# Editing a minibinder against Regulator of sigma D

The target is Regulator of sigma D from Pseudomonadota: MPSDTNSQAPSERRARTRKEIKQLIEERNSVLMQYYNLAKHTEDPENDLDSTVELLEEFCQELVDYMATGHFEIYRRIEDGNERRDEITQLAKKIMPRINTTTQIAVAFNDLYDDTSNINSDAFNQLPNYLAKLGEELATRIDLEDKFINTLLMANTPPELSAVSA

The starting design is a minibinder of 67 residues: MEEFDEEFARIMREIIRDKLAGDIEGIARVIEENAENPDAQEVWSKYENGEISEYELYRIALKAWLR

This is the structural model for those sequences.
Amino acid sequence: MPSDTNSQAPSERRARTRKEIKQLIEERNSVLMQYYNLAKHTEDPENDLDSTVELLEEFCQELVDYMATGHFEIYRRIEDGNERRDEITQLAKKIMPRINTTTQIAVAFNDLYDDTSNINSDAFNQLPNYLAKLGEELATRIDLEDKFINTLLMANTPPELSAVSA
Amino acid sequence: MEEFDEEFARIMREIIRDKLAGDIEGIARVIEENAENPDAQEVWSKYENGEISEYELYRIALKAWLR
């Protein structure tokens, strides 16, 4: 008797992929909302470090959550060698270096701002500039992520639905 | 000259993947299967005990992976 080495049916794998993508998009939306709140807050020169601490802490947490979901759920299938479709793996090889750079920038931001007891006046004065840079990196990451997500969804679409959607 | 322990980074990724999926039994299996490299289990235990936050757990794993 052949052993059952196939752990999931194709429809179950498609559902899990969609669940992972939904989670990533929900966390992305939370990061973008917190980014906007923090960025708007720093535009007001009357706002000091004490009034900014909670927004910084919330943003740093959301940013790390978003990065972890990306790297340890969505992109891990490439890292683990569990993805066999050349279209997906070739796209991942092309975009992952840049996605990794955006993650490095996000982690560096968090290293500067996640311990608010260590934020001196120089760091606080630079917060709008570093936040603007991070926003540019997040936008780049989102563009690359969307290309990857779209390729996953197209490859994950049952043939009947693909013929109808075309 | 070697990168930071690639085995630690791999084990941490597997633990975090299972955590994000809510797969508690998967986490236990990863730890058991990698008992010869206990550094990741030690980090996970610190998280479970409240000695490090979820933020620090993910930050450690991301830094290890990016090396």

The site lies on the target's helices. Binder helix 4 runs from an acidic patch at target Asp111 and Asp114, past Val64 and Met67, to His71, Phe72 and Asn100. Binder helix 1 also meets target Phe72, through Arg13, Ile16 and Leu20, while its Arg17 rests against target Arg76.

All structures and binding effects here are computed, and confirming them would take experiments. Each trial edits the current lead, the best design so far, and is compared with it.

## Helix 4 between target Asp111 and Phe72

If the binder is given K63M, it is predicted to bind the target worse. Binder Lys63 lies against target Val107 and forms a salt bridge with Asp111. Methionine has similar reach but no charge, so losing that bridge is a plausible cause, although the variant cannot be placed reliably. The starting design remains the current lead.

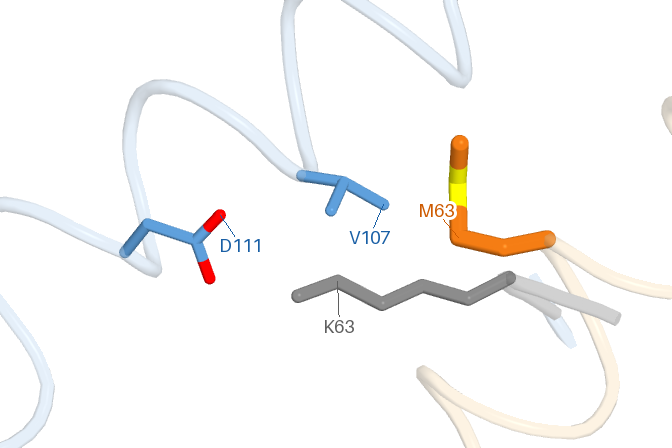
K63M is shown with target Val107 and Asp111, with the old side chain in gray, the new one in orange and target residues in blue. Here and below, any dashes link polar atoms that lie close in one sampled model; the text follows the consensus of the predictions, so the two can differ.

The predicted change in binding for A61L is a large decrease. Binder Ala61 touches target Phe72 with just a methyl group for a side chain. The variant has no dependable bound structure, but leucine may be too bulky for the space beside the ring.

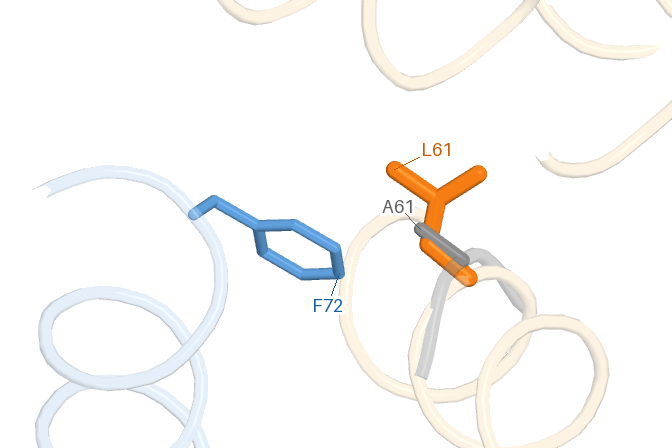
A61L is shown with target Phe72.

Modeling suggests that, upon L62Y, the binder loses much of its affinity. Binder Leu62 nestles among target Met67, His71 and Phe72. Where tyrosine would settle is uncertain, but its rigid ring and polar tip probably fit this largely nonpolar surface less well.

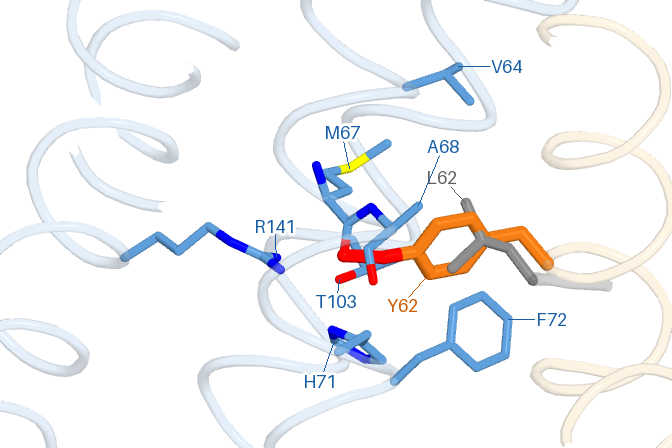
L62Y is shown with target Val64, Met67, Ala68, His71, Phe72, Thr103 and Arg141.

Given L62D instead, the binder is expected to bind far worse. No trustworthy arrangement emerges, though aspartate would presumably give up leucine's nonpolar packing and pay to bury a charge. Together, these trials suggest that both shape and hydrophobicity matter here, and the binder keeps Leu62.

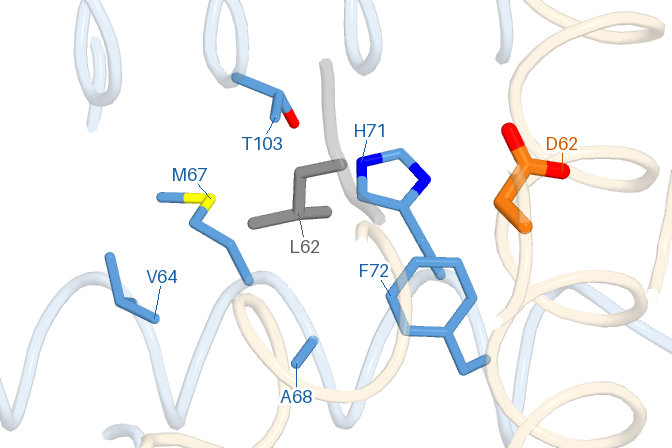
L62D, overlaid on the earlier design's pose, is shown with target Val64, Met67, Ala68, His71, Phe72 and Thr103.

## Around target Phe72 and Asn100

For L20P, the computed effect is a steep drop in binding. Binder Leu20, on helix 1, leans on target Phe72 and Glu73. Proline has less reach and lacks the backbone NH that helical hydrogen bonds use, so it may disturb both contact and helix. The variant's own contacts cannot be established.

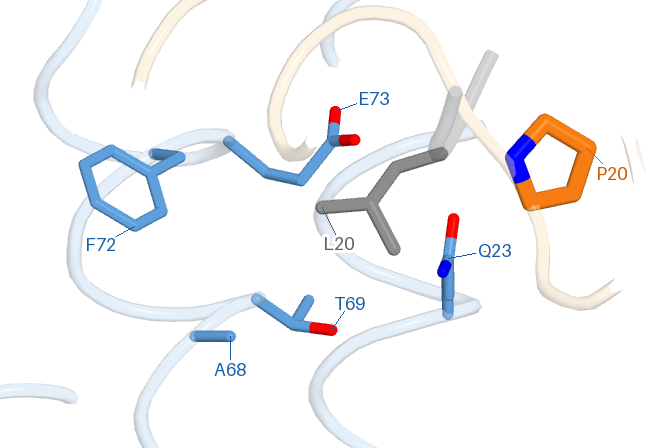
L20P is shown with target Gln23, Ala68, Thr69, Phe72 and Glu73.

Modeling indicates that the binder loses affinity with L66Y. Near the end of helix 4, binder Leu66 sits against target Asn100, Thr103 and Gln104. These residues are polar, but their carbon atoms offer a packing surface that may suit leucine better than a large ring. Tyrosine's placement is unresolved, and the starting design stays.

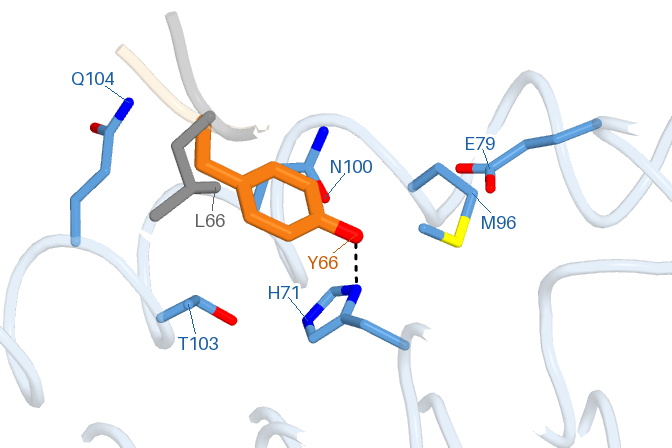
L66Y is shown with target His71, Glu79, Met96, Asn100, Thr103 and Gln104.

If the binder is given W65Y, it is predicted to bind far better. Binder Trp65 contacts target His71, Phe72, Met96 and Asn100. Tyrosine gives up Met96, keeps the others and reaches Glu79, forming hydrogen bonds to Glu79 and Asn100. The gain plausibly comes from preserving aromatic packing while adding a hydroxyl that suits the polar neighbors. The W65Y design becomes the current lead.

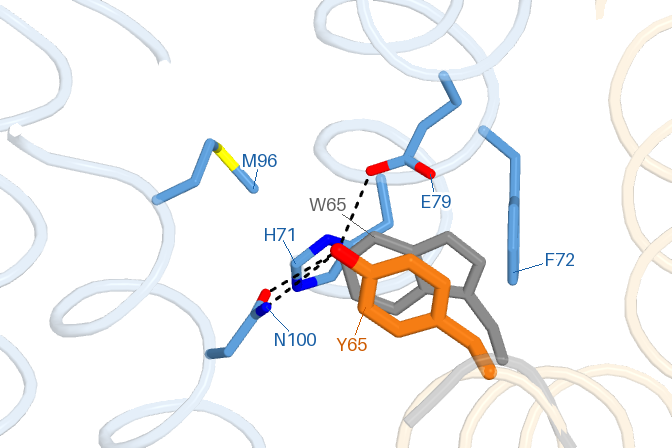
W65Y is shown with target His71, Phe72, Glu79, Met96 and Asn100.

## Helix 2 and the neighbors of target Phe72

The predicted result of E32L is a large decrease in binding. Binder Glu32, on helix 2, has no lasting contact with the target, and the leucine variant has no reliable docked position, so contacts do not explain this result. An effect on the binder's own fold is one possibility. The edit is dropped.

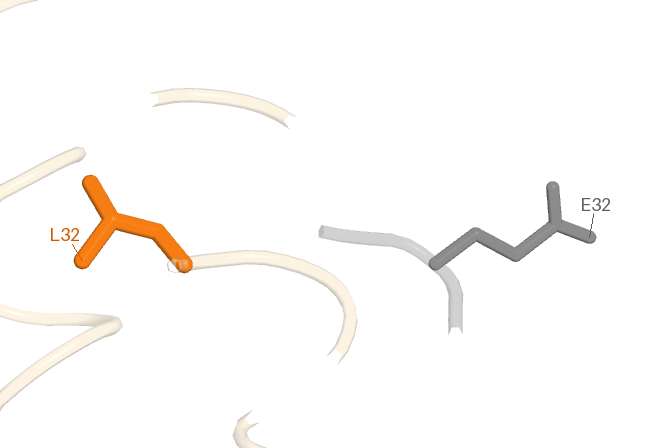
E32L is overlaid on the earlier design's pose, with no target residue near enough to draw.

Modeling suggests that A61L, now made alongside binder Tyr65, costs a great deal of affinity. Binder Ala61's contact with target Phe72 again gives way to an uncertain complex. A smaller aromatic residue one helical turn away apparently does not make room for leucine.

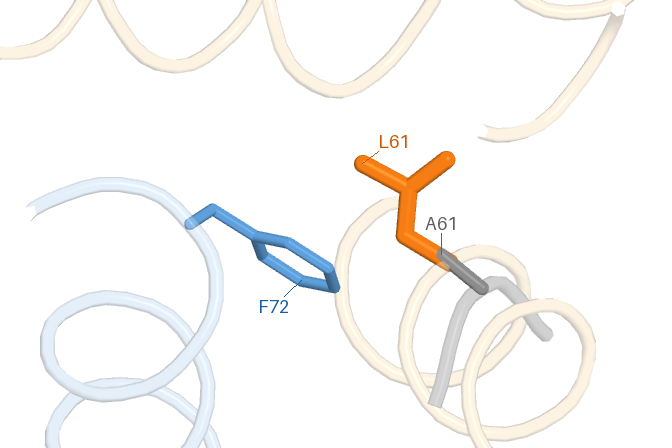
A61L is drawn beside target Phe72.

Given L20H, the binder is expected to bind much worse. Whereas binder Leu20 touches target Phe72 and Glu73, histidine touches Thr69 and Glu73 and forms a hydrogen bond to the latter. Binder Arg17 also now has its positive charge near that of target Arg76. The new bond seems a poor trade for lost packing on Phe72 and possible repulsion, so leucine stays.

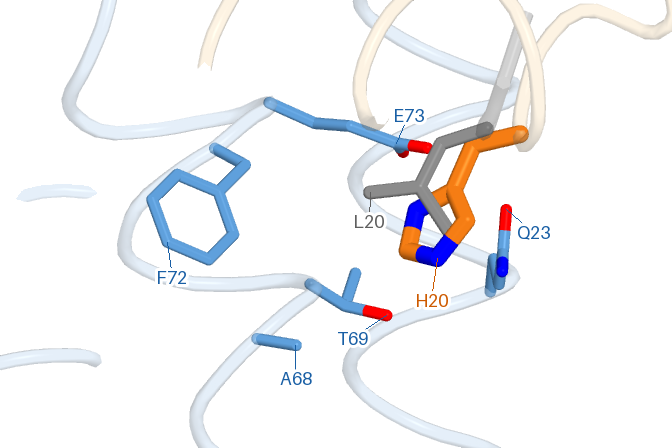
L20H is shown with target Gln23, Ala68, Thr69, Phe72 and Glu73.

## Helix 4 beside target Asn110 and Asp114

The computed change for Y55F is a sharp fall in binding. Binder Tyr55 lies against target Cys60, Gln61, Val64, Asn110 and Asp114, with hydrogen bonds to Asn110 and Asp114. Phenylalanine keeps most of this packing but loses those bonds and the contact with Asn110. Because the side chains differ only by a hydroxyl, this trial points to that group as an anchor.

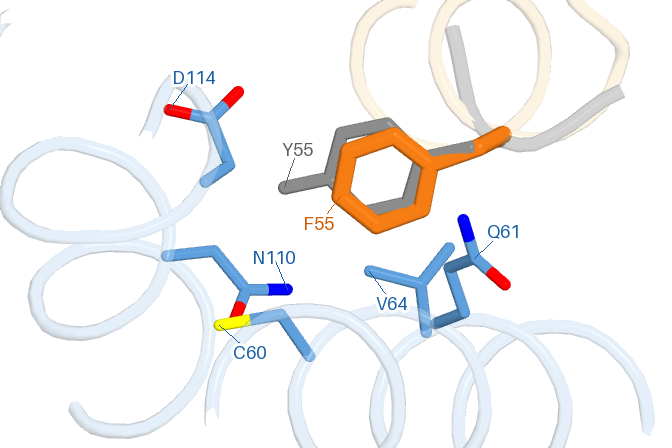
Y55F is shown with target Cys60, Gln61, Val64, Asn110 and Asp114.

Upon Y55L, the binder loses much of its modeled affinity. Leucine touches the same target residues as phenylalanine and likewise lacks the hydrogen bonds. A new contact between binder Leu62 and target Val107 does not make up the difference. Nonpolar packing alone appears insufficient here, and the binder keeps Tyr55.

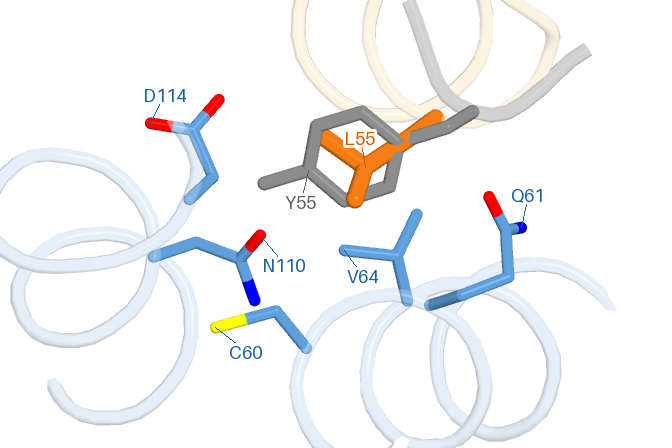
Y55L is shown with target Cys60, Gln61, Val64, Asn110 and Asp114.

## Across binder helices 1 and 4

If the current lead, which carries W65Y, is given L20P, it is predicted to bind far worse. As before, the proline variant cannot be positioned with confidence. Helix distortion may contribute, but the simplest reading that also covers histidine is that target Phe72 favors the packing supplied by binder Leu20.

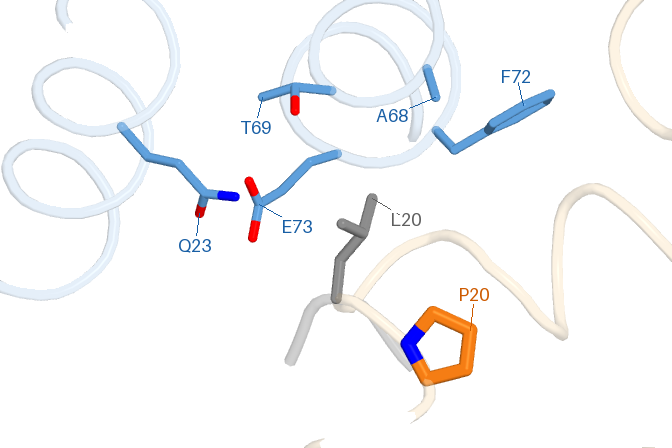
L20P, overlaid on the earlier design's pose, is shown with target Gln23, Ala68, Thr69, Phe72 and Glu73.

The predicted change in binding for R59K is an increase. In the current lead, Arg59 on helix 4 forms salt bridges with target Asp111 and Asp114, and lysine keeps the same partners. The contacts therefore do not explain the gain, though lysine's compact charged tip may fit the acidic patch more comfortably. R59K joins W65Y in the current lead.

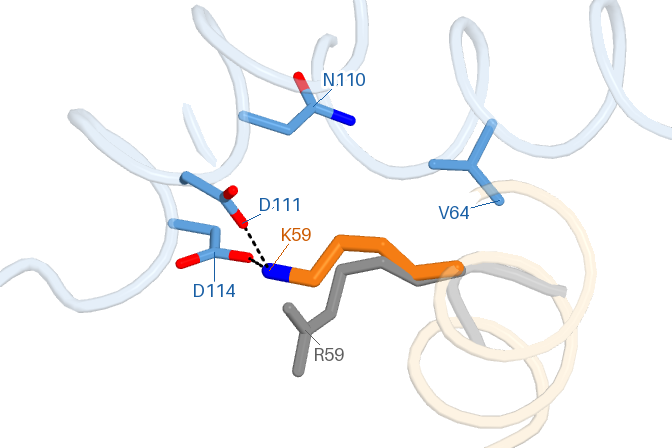
R59K is shown with target Val64, Asn110, Asp111 and Asp114.

Modeling suggests that, upon I11E, the binder suffers a large loss of affinity. Neither side chain at this helix 1 position makes steady contact with the target, yet the interface shifts. Binder Tyr55 loses its packing against target Asn110, binder Leu62 reaches target Val107, and binder Glu54 no longer sits near the like charge of target Asp65. Replacing a hydrophobic residue with a charged one may unsettle the binder's helices, and the edit is not kept.

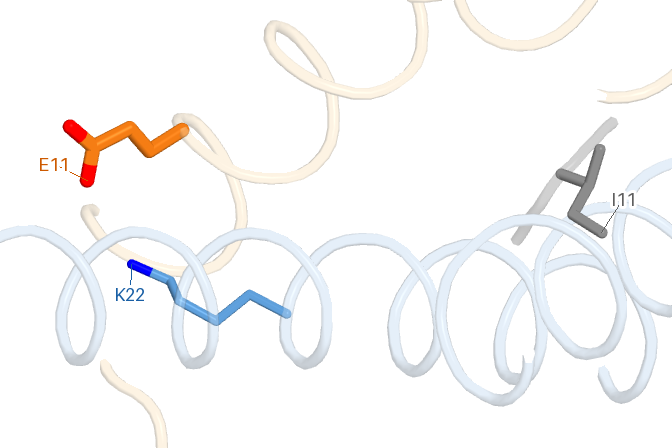
I11E is shown with target Lys22, with the old binder overlaid on the new pose.

Given L66K, the binder is expected to bind much worse. Lysine only grazes target Asn100 and Gln104, where leucine rests against them and Thr103. Binder Leu62 gains a contact with target Thr103 and a backbone hydrogen bond to Gln104, but binder Tyr65 loses its hydrogen bond to target Asn100. As with L66Y, leucine's compact nonpolar shape seems the better fit, and the current lead stands.

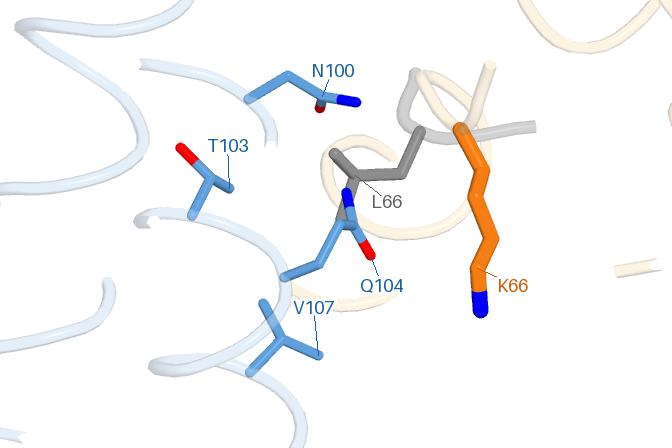
L66K is shown with target Asn100, Thr103, Gln104 and Val107.

## The whole interface

The best design carries W65Y/R59K and is predicted to bind far better than the start: MEEFDEEFARIMREIIRDKLAGDIEGIARVIEENAENPDAQEVWSKYENGEISEYELYKIALKAYLR

Its interface is modeled with confidence. In this structure, binder Tyr65 retains its hydrogen bond to target Asn100, while target Glu79 lies against binder Arg13. The tyrosine's bond to Glu79 is absent, making it the less certain interaction.

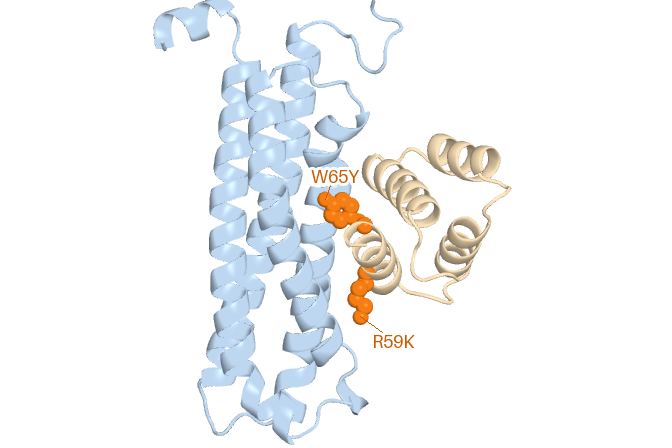
The final complex has the target in pale blue, the binder in pale orange and the W65Y/R59K side chains as orange spheres.

The predictions favor a binder that fits closely around target Phe72, with leucine at binder positions 20 and 62 and a small alanine at 61. Binder Arg13 and Ile16 add to this cluster, and Tyr58 covers target Val64 and Ala68, though these positions are untested. Tyrosine is favored at binder positions 55 and 65, where it combines packing with hydrogen bonds, the former to target Asn110 and Asp114 and the latter to Asn100. Lysines at binder positions 59 and 63 suit the target's acidic patch, and leucine at 66 suits the surface around target Thr103.

The predictions disfavor extra bulk at binder position 61, proline or histidine at 20, tyrosine or aspartate at 62, and tyrosine or lysine at 66. They also argue against removing the hydroxyl at 55 or the charge at 63. Even away from the interface, they favor keeping binder Ile11 and Glu32 over swaps between hydrophobic and charged side chains.